Side-chain replacements in a minibinder against an NAD(P)H-dependent oxidoreductase

The target is an NAD(P)H-dependent oxidoreductase from a Deltaproteobacteria bacterium.

Target sequence: MIVLALCGSVREPSSTRLAMNTALEAAQAAGAEVRWPSQALSTLPFCDGRRGDYGEAVTTFRAEVASANAILIGSPEYHGAFSGVLKNALDLLEEDALRNKLVAVVATAKGDAGAMNTLNHLRHVVRWMNAWVLPAQVSIPRASERAASGEFDAELTKELAVLGQELVRYGRLLANPSA

Starting binder sequence: HRRRYGGRTVREVIEELIRRARARADDEGDEDAALFAEKLEEIDVDRIDEEEFNKMSPIAYANFLRHKAFELGFDLERFIRYLEHAREWLEEMD

Predicted complex (target, then binder):
Amino acid sequence: MIVLALCGSVREPSSTRLAMNTALEAAQAAGAEVRWPSQALSTLPFCDGRRGDYGEAVTTFRAEVASANAILIGSPEYHGAFSGVLKNALDLLEEDALRNKLVAVVATAKGDAGAMNTLNHLRHVVRWMNAWVLPAQVSIPRASERAASGEFDAELTKELAVLGQELVRYGRLLANPSA
Amino acid sequence: HRRRYGGRTVREVIEELIRRARARADDEGDEDAALFAEKLEEIDVDRIDEEEFNKMSPIAYANFLRHKAFELGFDLERFIRYLEHAREWLEEMD
């Protein structure tokens, strides 16, 4: 079972990327094959509304998404929503690219209020694209501060691990409903 | 103010870690050290923020490298041994 990671942050160190890797390590321990896109999402061309060919990088990205059974999507909260880099990557996918896939979402915020708006926006977009969305999600307030040592605290690490484990568990059920 | 790692850039720190790992590979025939060096070369240093890097302790930096190893598909058990060497080397540079 393949889990693909889509991260909306560009620069590193990234608390969003740390959160995603924390969940994905648990997903791998649960038996998933974890993949990251072969090219950074920030290198993809801008979507201009046309369908079809945007060159080899987009063709490869679309194939990587098509091969995944489940997807973990993470983004920092920028201006109340997920990042433009992530939105552009999603816009480059075909209309049904997420059909029959299970999606989990995680979001980070700098402030104390967390990233619930970003999570809601992500759920709206991926549901529009016909994804199944895992009810579990993680909102991470003060994410950069909490990531300063390169690891999150034990409670957040456990919460992210549960997210990764559930993504694998329910992703397998969705991929093989007769079992 | 005071710059960490002897004023080295991120690229220079990563290159120094690679040089030390390759020296162990050459001097001791350590194939794991060679693999560690090879995987460090895969890190895209152009994505790393220099100012944030200069704030990172050796421990935080080693944790960053551990997560990079996971992303790049390393055998984590083999990589962890060289993370201890990397942390020690980073402390020596700092």

All structures and binding effects here are computed, not measured, and may be mistaken.

The starting binder is our first baseline, and we begin with E42S, in its helix 2, where the glutamate has no steady contact with the target. Applied to the baseline, E42S is predicted to favor binding. The serine makes no lasting contact either, so the interface does not explain the gain. This design becomes the baseline.

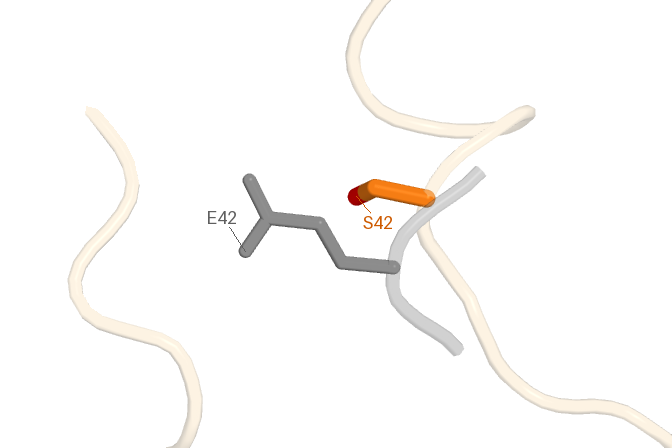
E42S, with no target residue near enough to draw; close-ups show the old side chain in gray, the new one in orange and target residues in blue. In every panel, a dashed line is a polar contact in that particular model; some don't hold up in repeat predictions, and the text doesn't count them.

Next is L35Y+I59V. Binder L35, in helix 2, has no stable target contact, while I59, in helix 4, grazes target S149. Once the pair is in the sequence, predicted affinity is higher. The contacts are essentially unchanged, so they offer no explanation, and neither replacement can be credited alone. Both join the baseline.

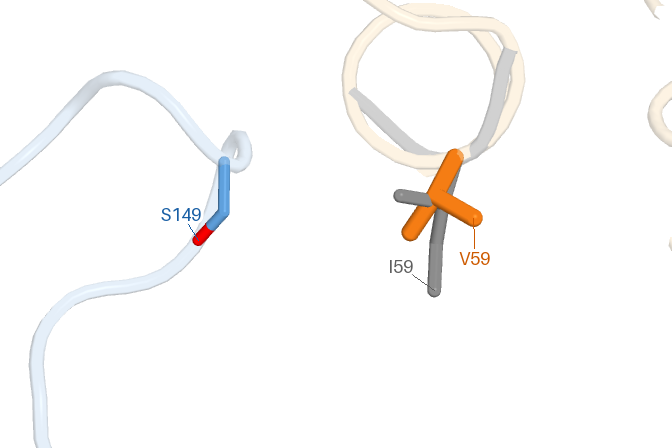
I59V beside target S149.

F64H changes a helix 4 phenylalanine that rests against target E12. Once it is introduced, the model gives a weaker binder. The histidine lies against target G150 instead, while binder H67 loses target E151 and binder E71 no longer nestles against target R17. A smaller, more polar ring probably seats the helix less well. The baseline keeps F64.

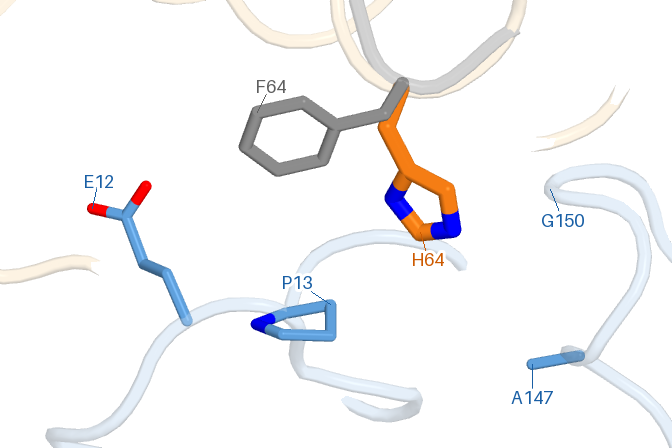
F64H with target E12, P13, A147 and G150.

Now take D49V+R66Y. The binder's loop residue D49 forms a salt bridge with target R11 and a backbone hydrogen bond with target E12, and R66, in helix 4, pairs with target E25. Applied to the baseline, these replacements strongly disfavor predicted binding. The binder cannot be placed reliably, so its new contacts are unknown. Removing both charge pairs is a plausible cause, and the design is dropped.

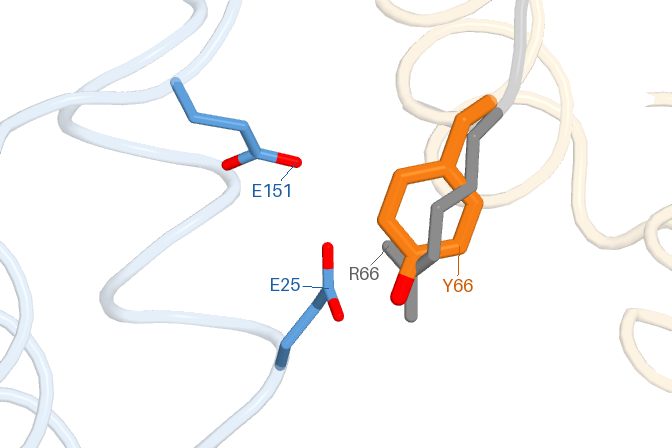
R66Y near target E25 and E151, with the variant overlaid on the earlier design's pose.

K68R alters a helix 4 lysine that forms a salt bridge with target E12 and sits near the like-charged target R17. With K68R in the sequence, expected affinity is about unchanged. The arginine remains near R17 but loses the bridge, which suggests that this pairing contributes little. The baseline retains lysine.

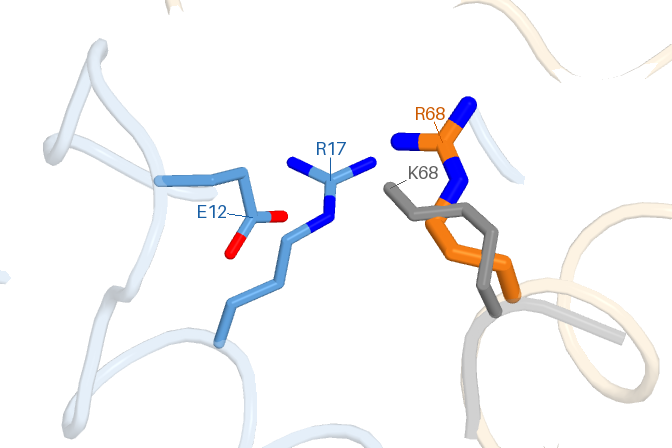
K68R with target E12 and R17.

H67F+E71D changes two helix 4 residues. Binder H67 touches target L18 and hydrogen-bonds to target E25 and E151. Binder E71 forms a salt bridge with target R17, hydrogen-bonds to N21 and leans on W36, though it lies near the acidic E12. Once both are introduced, the binder is predicted to be weaker. F67 lies against L18, N21 and E25 but cannot make histidine's hydrogen bonds. The shorter D71 keeps the bridge and bonds to W36 instead of N21. Either change in hydrogen bonding could be responsible, and neither replacement is kept.

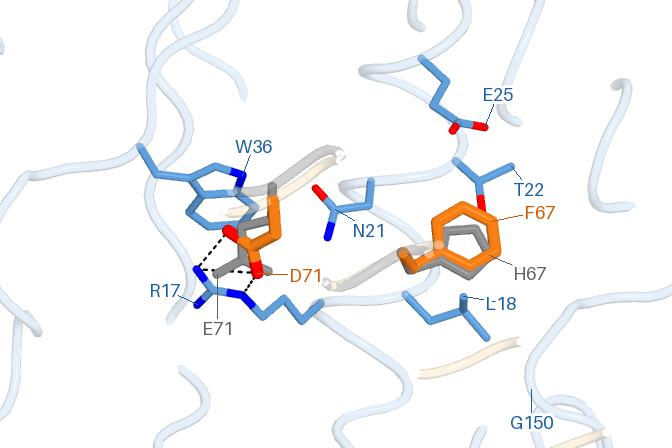
H67F+E71D among target R17, L18, N21, E25 and W36.

In E52P+V59I, binder E52, in helix 3, sits against target P13, and V59 brushes target S149. Applied to the baseline, the pair is computed to disfavor binding greatly. Both contacts persist, but binder D49 loses its backbone bond to target E12, and binder E71 fits less closely against target R17. Since position 59 merely regains its original residue, the likelier culprit is proline, which may distort the helix and the preceding loop. The baseline stands.

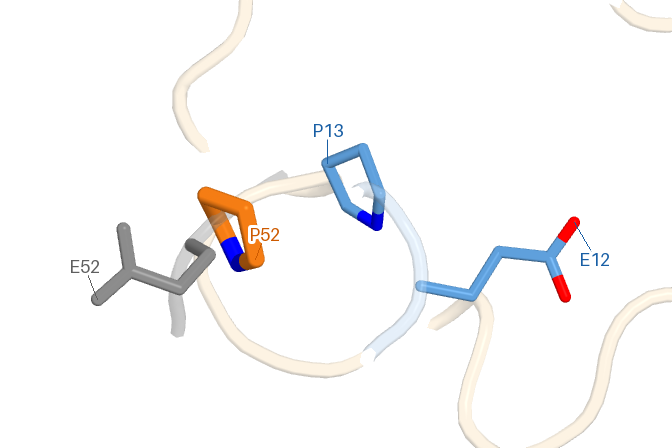
E52P with target E12 and P13.

Consider F70L+E71V. Binder F70, in helix 4, spreads across N21, L24, E25 and Q28 on a target helix, while E71 engages target R17, N21 and W36. Once these replacements are in the sequence, predicted affinity is far lower. No dependable arrangement of the complex emerges. Losing a broad ring and its charged neighbor together may leave this end of the helix unanchored. We discard both.

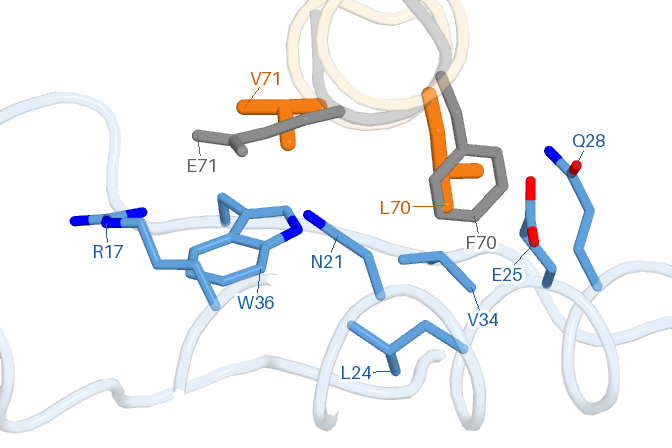
F70L+E71V with target R17, N21, L24, E25, Q28 and W36.

R47A+A60S replaces a loop arginine whose backbone bonds to target E12 and a helix 4 alanine that rests on target S149. Once it is introduced, we expect a weaker binder. A47 preserves the backbone bond, and S60 adds hydrogen bonds to the backbone of target A148 and S149. These may not repay the cost of taking a hydroxyl out of water, or the arginine may matter in ways the contacts miss. The baseline is unchanged.

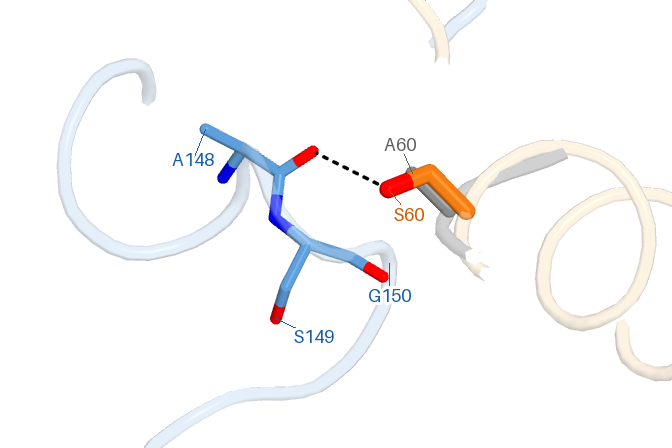
A60S beside target A148, S149 and G150.

In F53Q+F64R, binder F53, in helix 3, lightly touches target P13, and F64 lies against target E12. Applied to the baseline, the pair heavily disfavors binding in the prediction. Q53 has no steady contact, while R64 reaches target P13 and L18 and bonds to the backbone of S14. As with histidine, a polar group at 64 may be a poor substitute for the hydrophobic ring, although F53Q could share the blame. Neither is adopted.

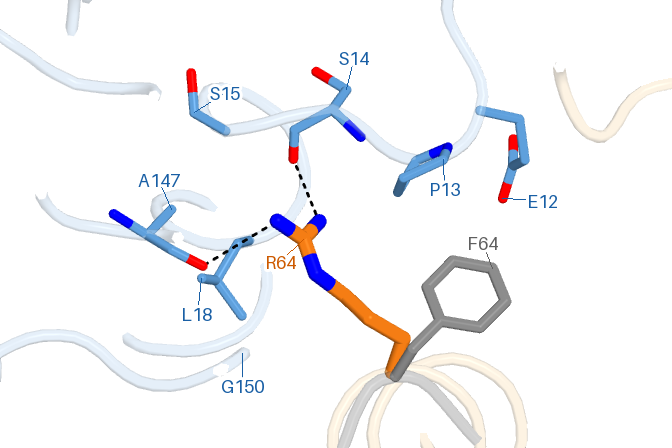
F64R with target E12, P13, S14 and L18.

D49K+E52Y changes the binder aspartate paired with target R11 and the glutamate beside target P13. With both in the sequence, modelled affinity is much lower. K49 keeps the backbone bond to target E12 but loses the salt bridge, and binder F64 parts from E12. Y52 gains a hydrogen bond to R11, and binder R47 a bridge to E12, while also nearing target R17. These gains apparently cannot offset the damage, plausibly from reversing the charge beside R11. We stay with the baseline.

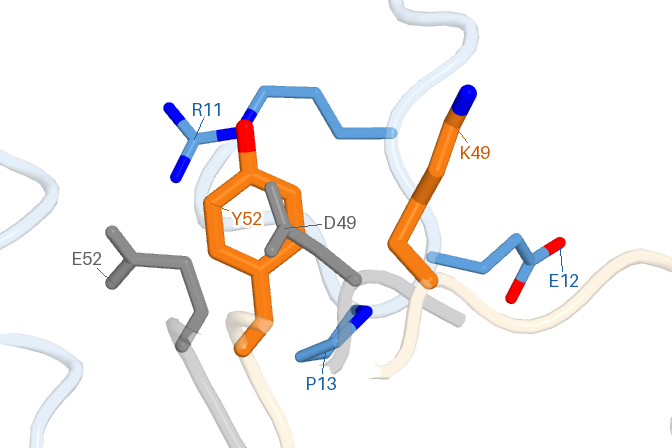
D49K+E52Y with target R11, E12 and P13.

E52K+E71S swaps the binder glutamate at target P13 and the one engaging target R17, N21 and W36. Once the pair is introduced, the predicted binder is weaker. K52 still touches P13, but S71 retains only W36. The missing salt bridge and hydrogen bond are a likely cause, though an effect of the lysine cannot be excluded. Both are set aside.

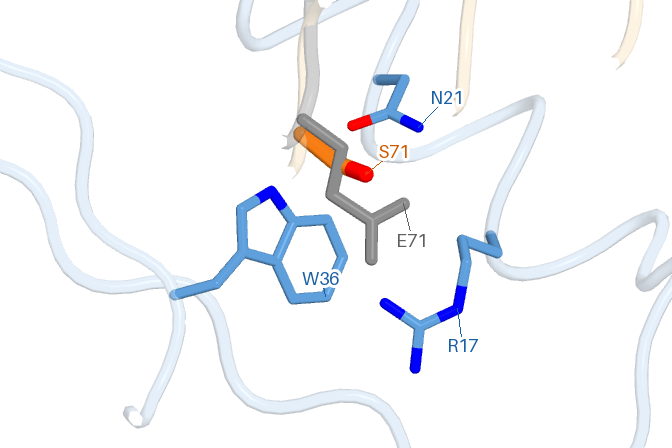
E71S with target R17, N21 and W36.

D27E+Y61F involves binder helices 1 and 4, at positions without steady target contacts. Applied to the baseline, it is predicted to favor binding. The new residues also lack such contacts, and the only difference is that binder R47 approaches the like-charged target R17, which explains no gain. The benefit may lie within the binder's own fold. Both replacements enter the baseline.

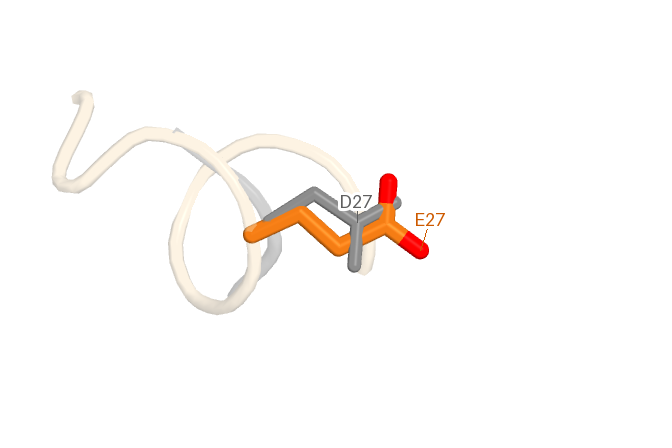
D27E, with no target residue close enough to show.

In I48K+E71A, the binder's loop residue I48 only skims target E12, whereas E71 engages target R17, N21 and W36. Once both are in the sequence, computed affinity is far lower. The binder's placement is too uncertain to read contacts from. Alanine cannot supply glutamate's polar bonds, and lysine might also unsettle the loop. Neither is carried forward.

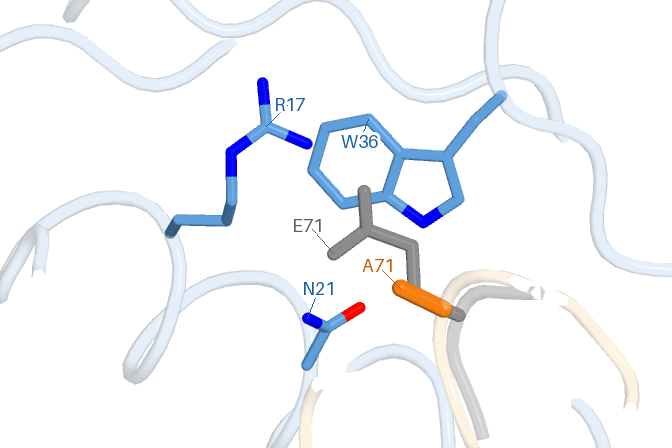
E71A near target R17, N21 and W36, superimposed on the earlier design's pose.

E71M changes that same glutamate, with its bonds to target R17 and N21, on its own. Once it is introduced, the binder is expected to be weaker. Methionine touches only target W36, and a new backbone hydrogen bond from binder H67 to N21 does not make up the difference. This suggests that length alone is insufficient here and that the carboxylate matters. E71 stays.

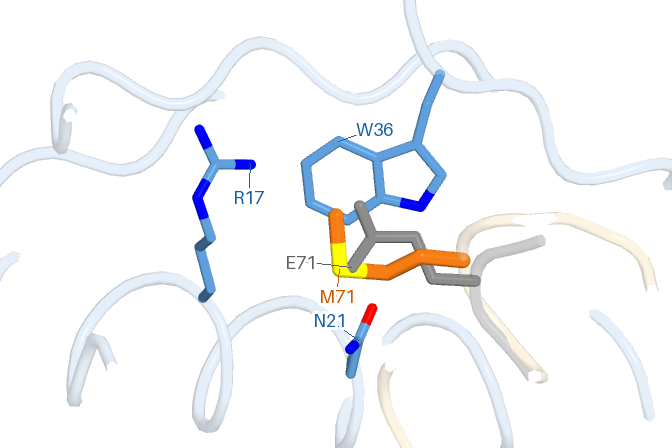
E71M with target R17, N21 and W36.

Now take N63S+F70S. Binder N63, in helix 4, bonds to the backbone of target S149 and lies along G150 and E151, while F70 covers the target helix from N21 to Q28. Applied to the baseline, the pair sharply disfavors predicted binding. S63 scarcely reaches G150, and S70 scarcely reaches Q28. Binder H67 shifts from target L18 toward N21, and binder R47 loses its backbone bond to target E12. The serines are probably too small to fill these sites, and we keep neither.

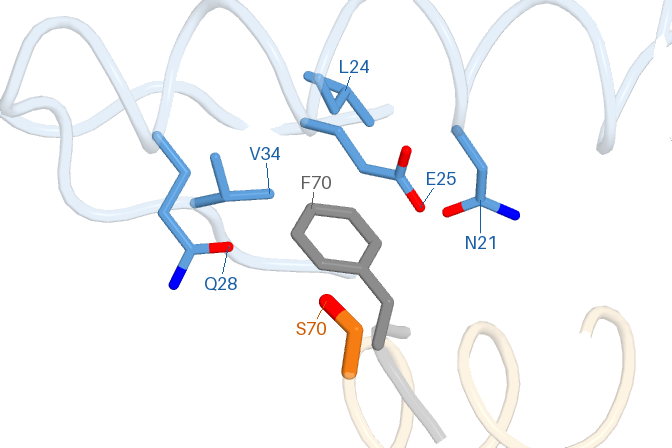
F70S with target N21, L24, E25, Q28 and V34.

R47A+N63L replaces the binder arginine near target E12 and R17, and the asparagine bonded to target S149. With the pair in the sequence, predicted affinity is lower. A47 keeps its backbone bond, and L63 still touches target G150 and E151, but the bond to S149 disappears. Binder H67 loses E151, and binder E71 fits less closely against R17. The missing amide may be the cause, although R47A is never tested alone. The baseline holds.

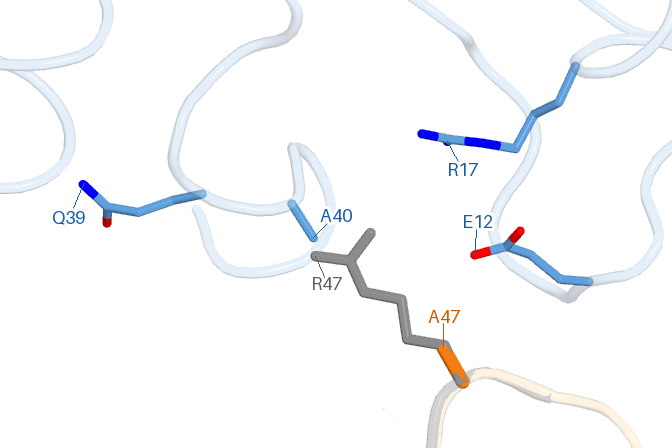
R47A with target E12, R17, Q39 and A40.

N63D by itself changes the binder amide lying against target S149, G150 and E151. Once it is introduced, the model gives a much weaker binder. Aspartate loses the S149 bond and puts negative charge beside E151, while binder H67 and E71 suffer the same losses as in the previous design. With size nearly unchanged, repulsion and the loss of a hydrogen-bond donor are the likely reasons. N63 is retained.

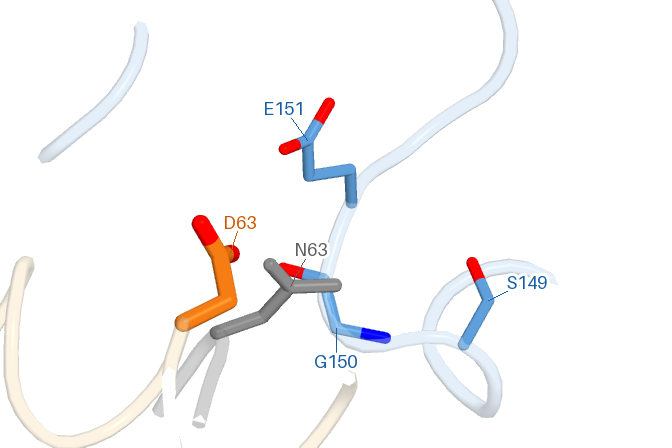
N63D with target S149, G150 and E151.

The best design is therefore the baseline carrying D27E+L35Y+E42S+I59V+Y61F. It has a confidently modelled interface and is predicted to bind far better than the start, although none of its replacements makes a substantial target contact.

Final binder sequence: HRRRYGGRTVREVIEELIRRARARADEEGDEDAAYFAEKLESIDVDRIDEEEFNKMSPVAFANFLRHKAFELGFDLERFIRYLEHAREWLEEMD

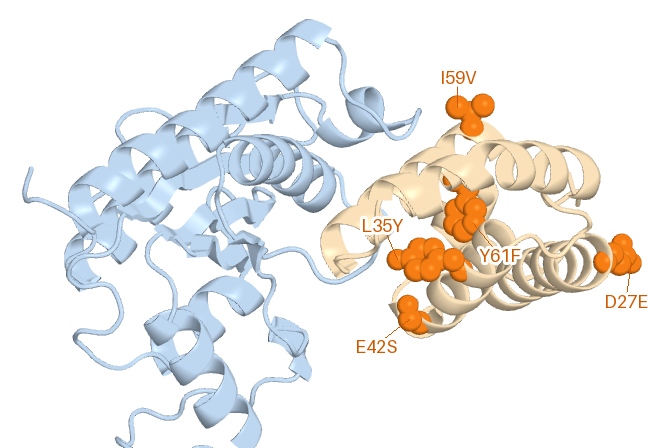
The whole final complex, with the target in pale blue, the binder in pale orange and side chains that differ from the start as orange spheres.

The predictions favor a binder whose helix 4 carries most of the interface. The clearest preferences, from single replacements, are a neutral hydrogen-bonding amide at 63 for the target's S149 backbone, a hydrophobic ring at 64 against target E12 and P13, and glutamate at 71 for target R17 and N21. Position 68 accepts lysine or arginine.

Paired replacements suggest, less firmly, keeping a broad aromatic at 70 over target N21 to Q28, histidine at 67 for target E25 and E151, arginine at 66 for E25, and alanine at 60. They also favor an acid at 49 facing target R11, in a loop whose backbone at 47 and 49 bonds to target E12.

The changes to avoid, by these predictions, are negative charge at 63, polar residues at 64 and loss of the carboxylate at 71, and probably also positive charge at 49, proline at 52 and a small residue at 70. Extra hydrogen bonds do not guarantee better predicted binding, and the gains here come from keeping the contact residues while changing positions around them.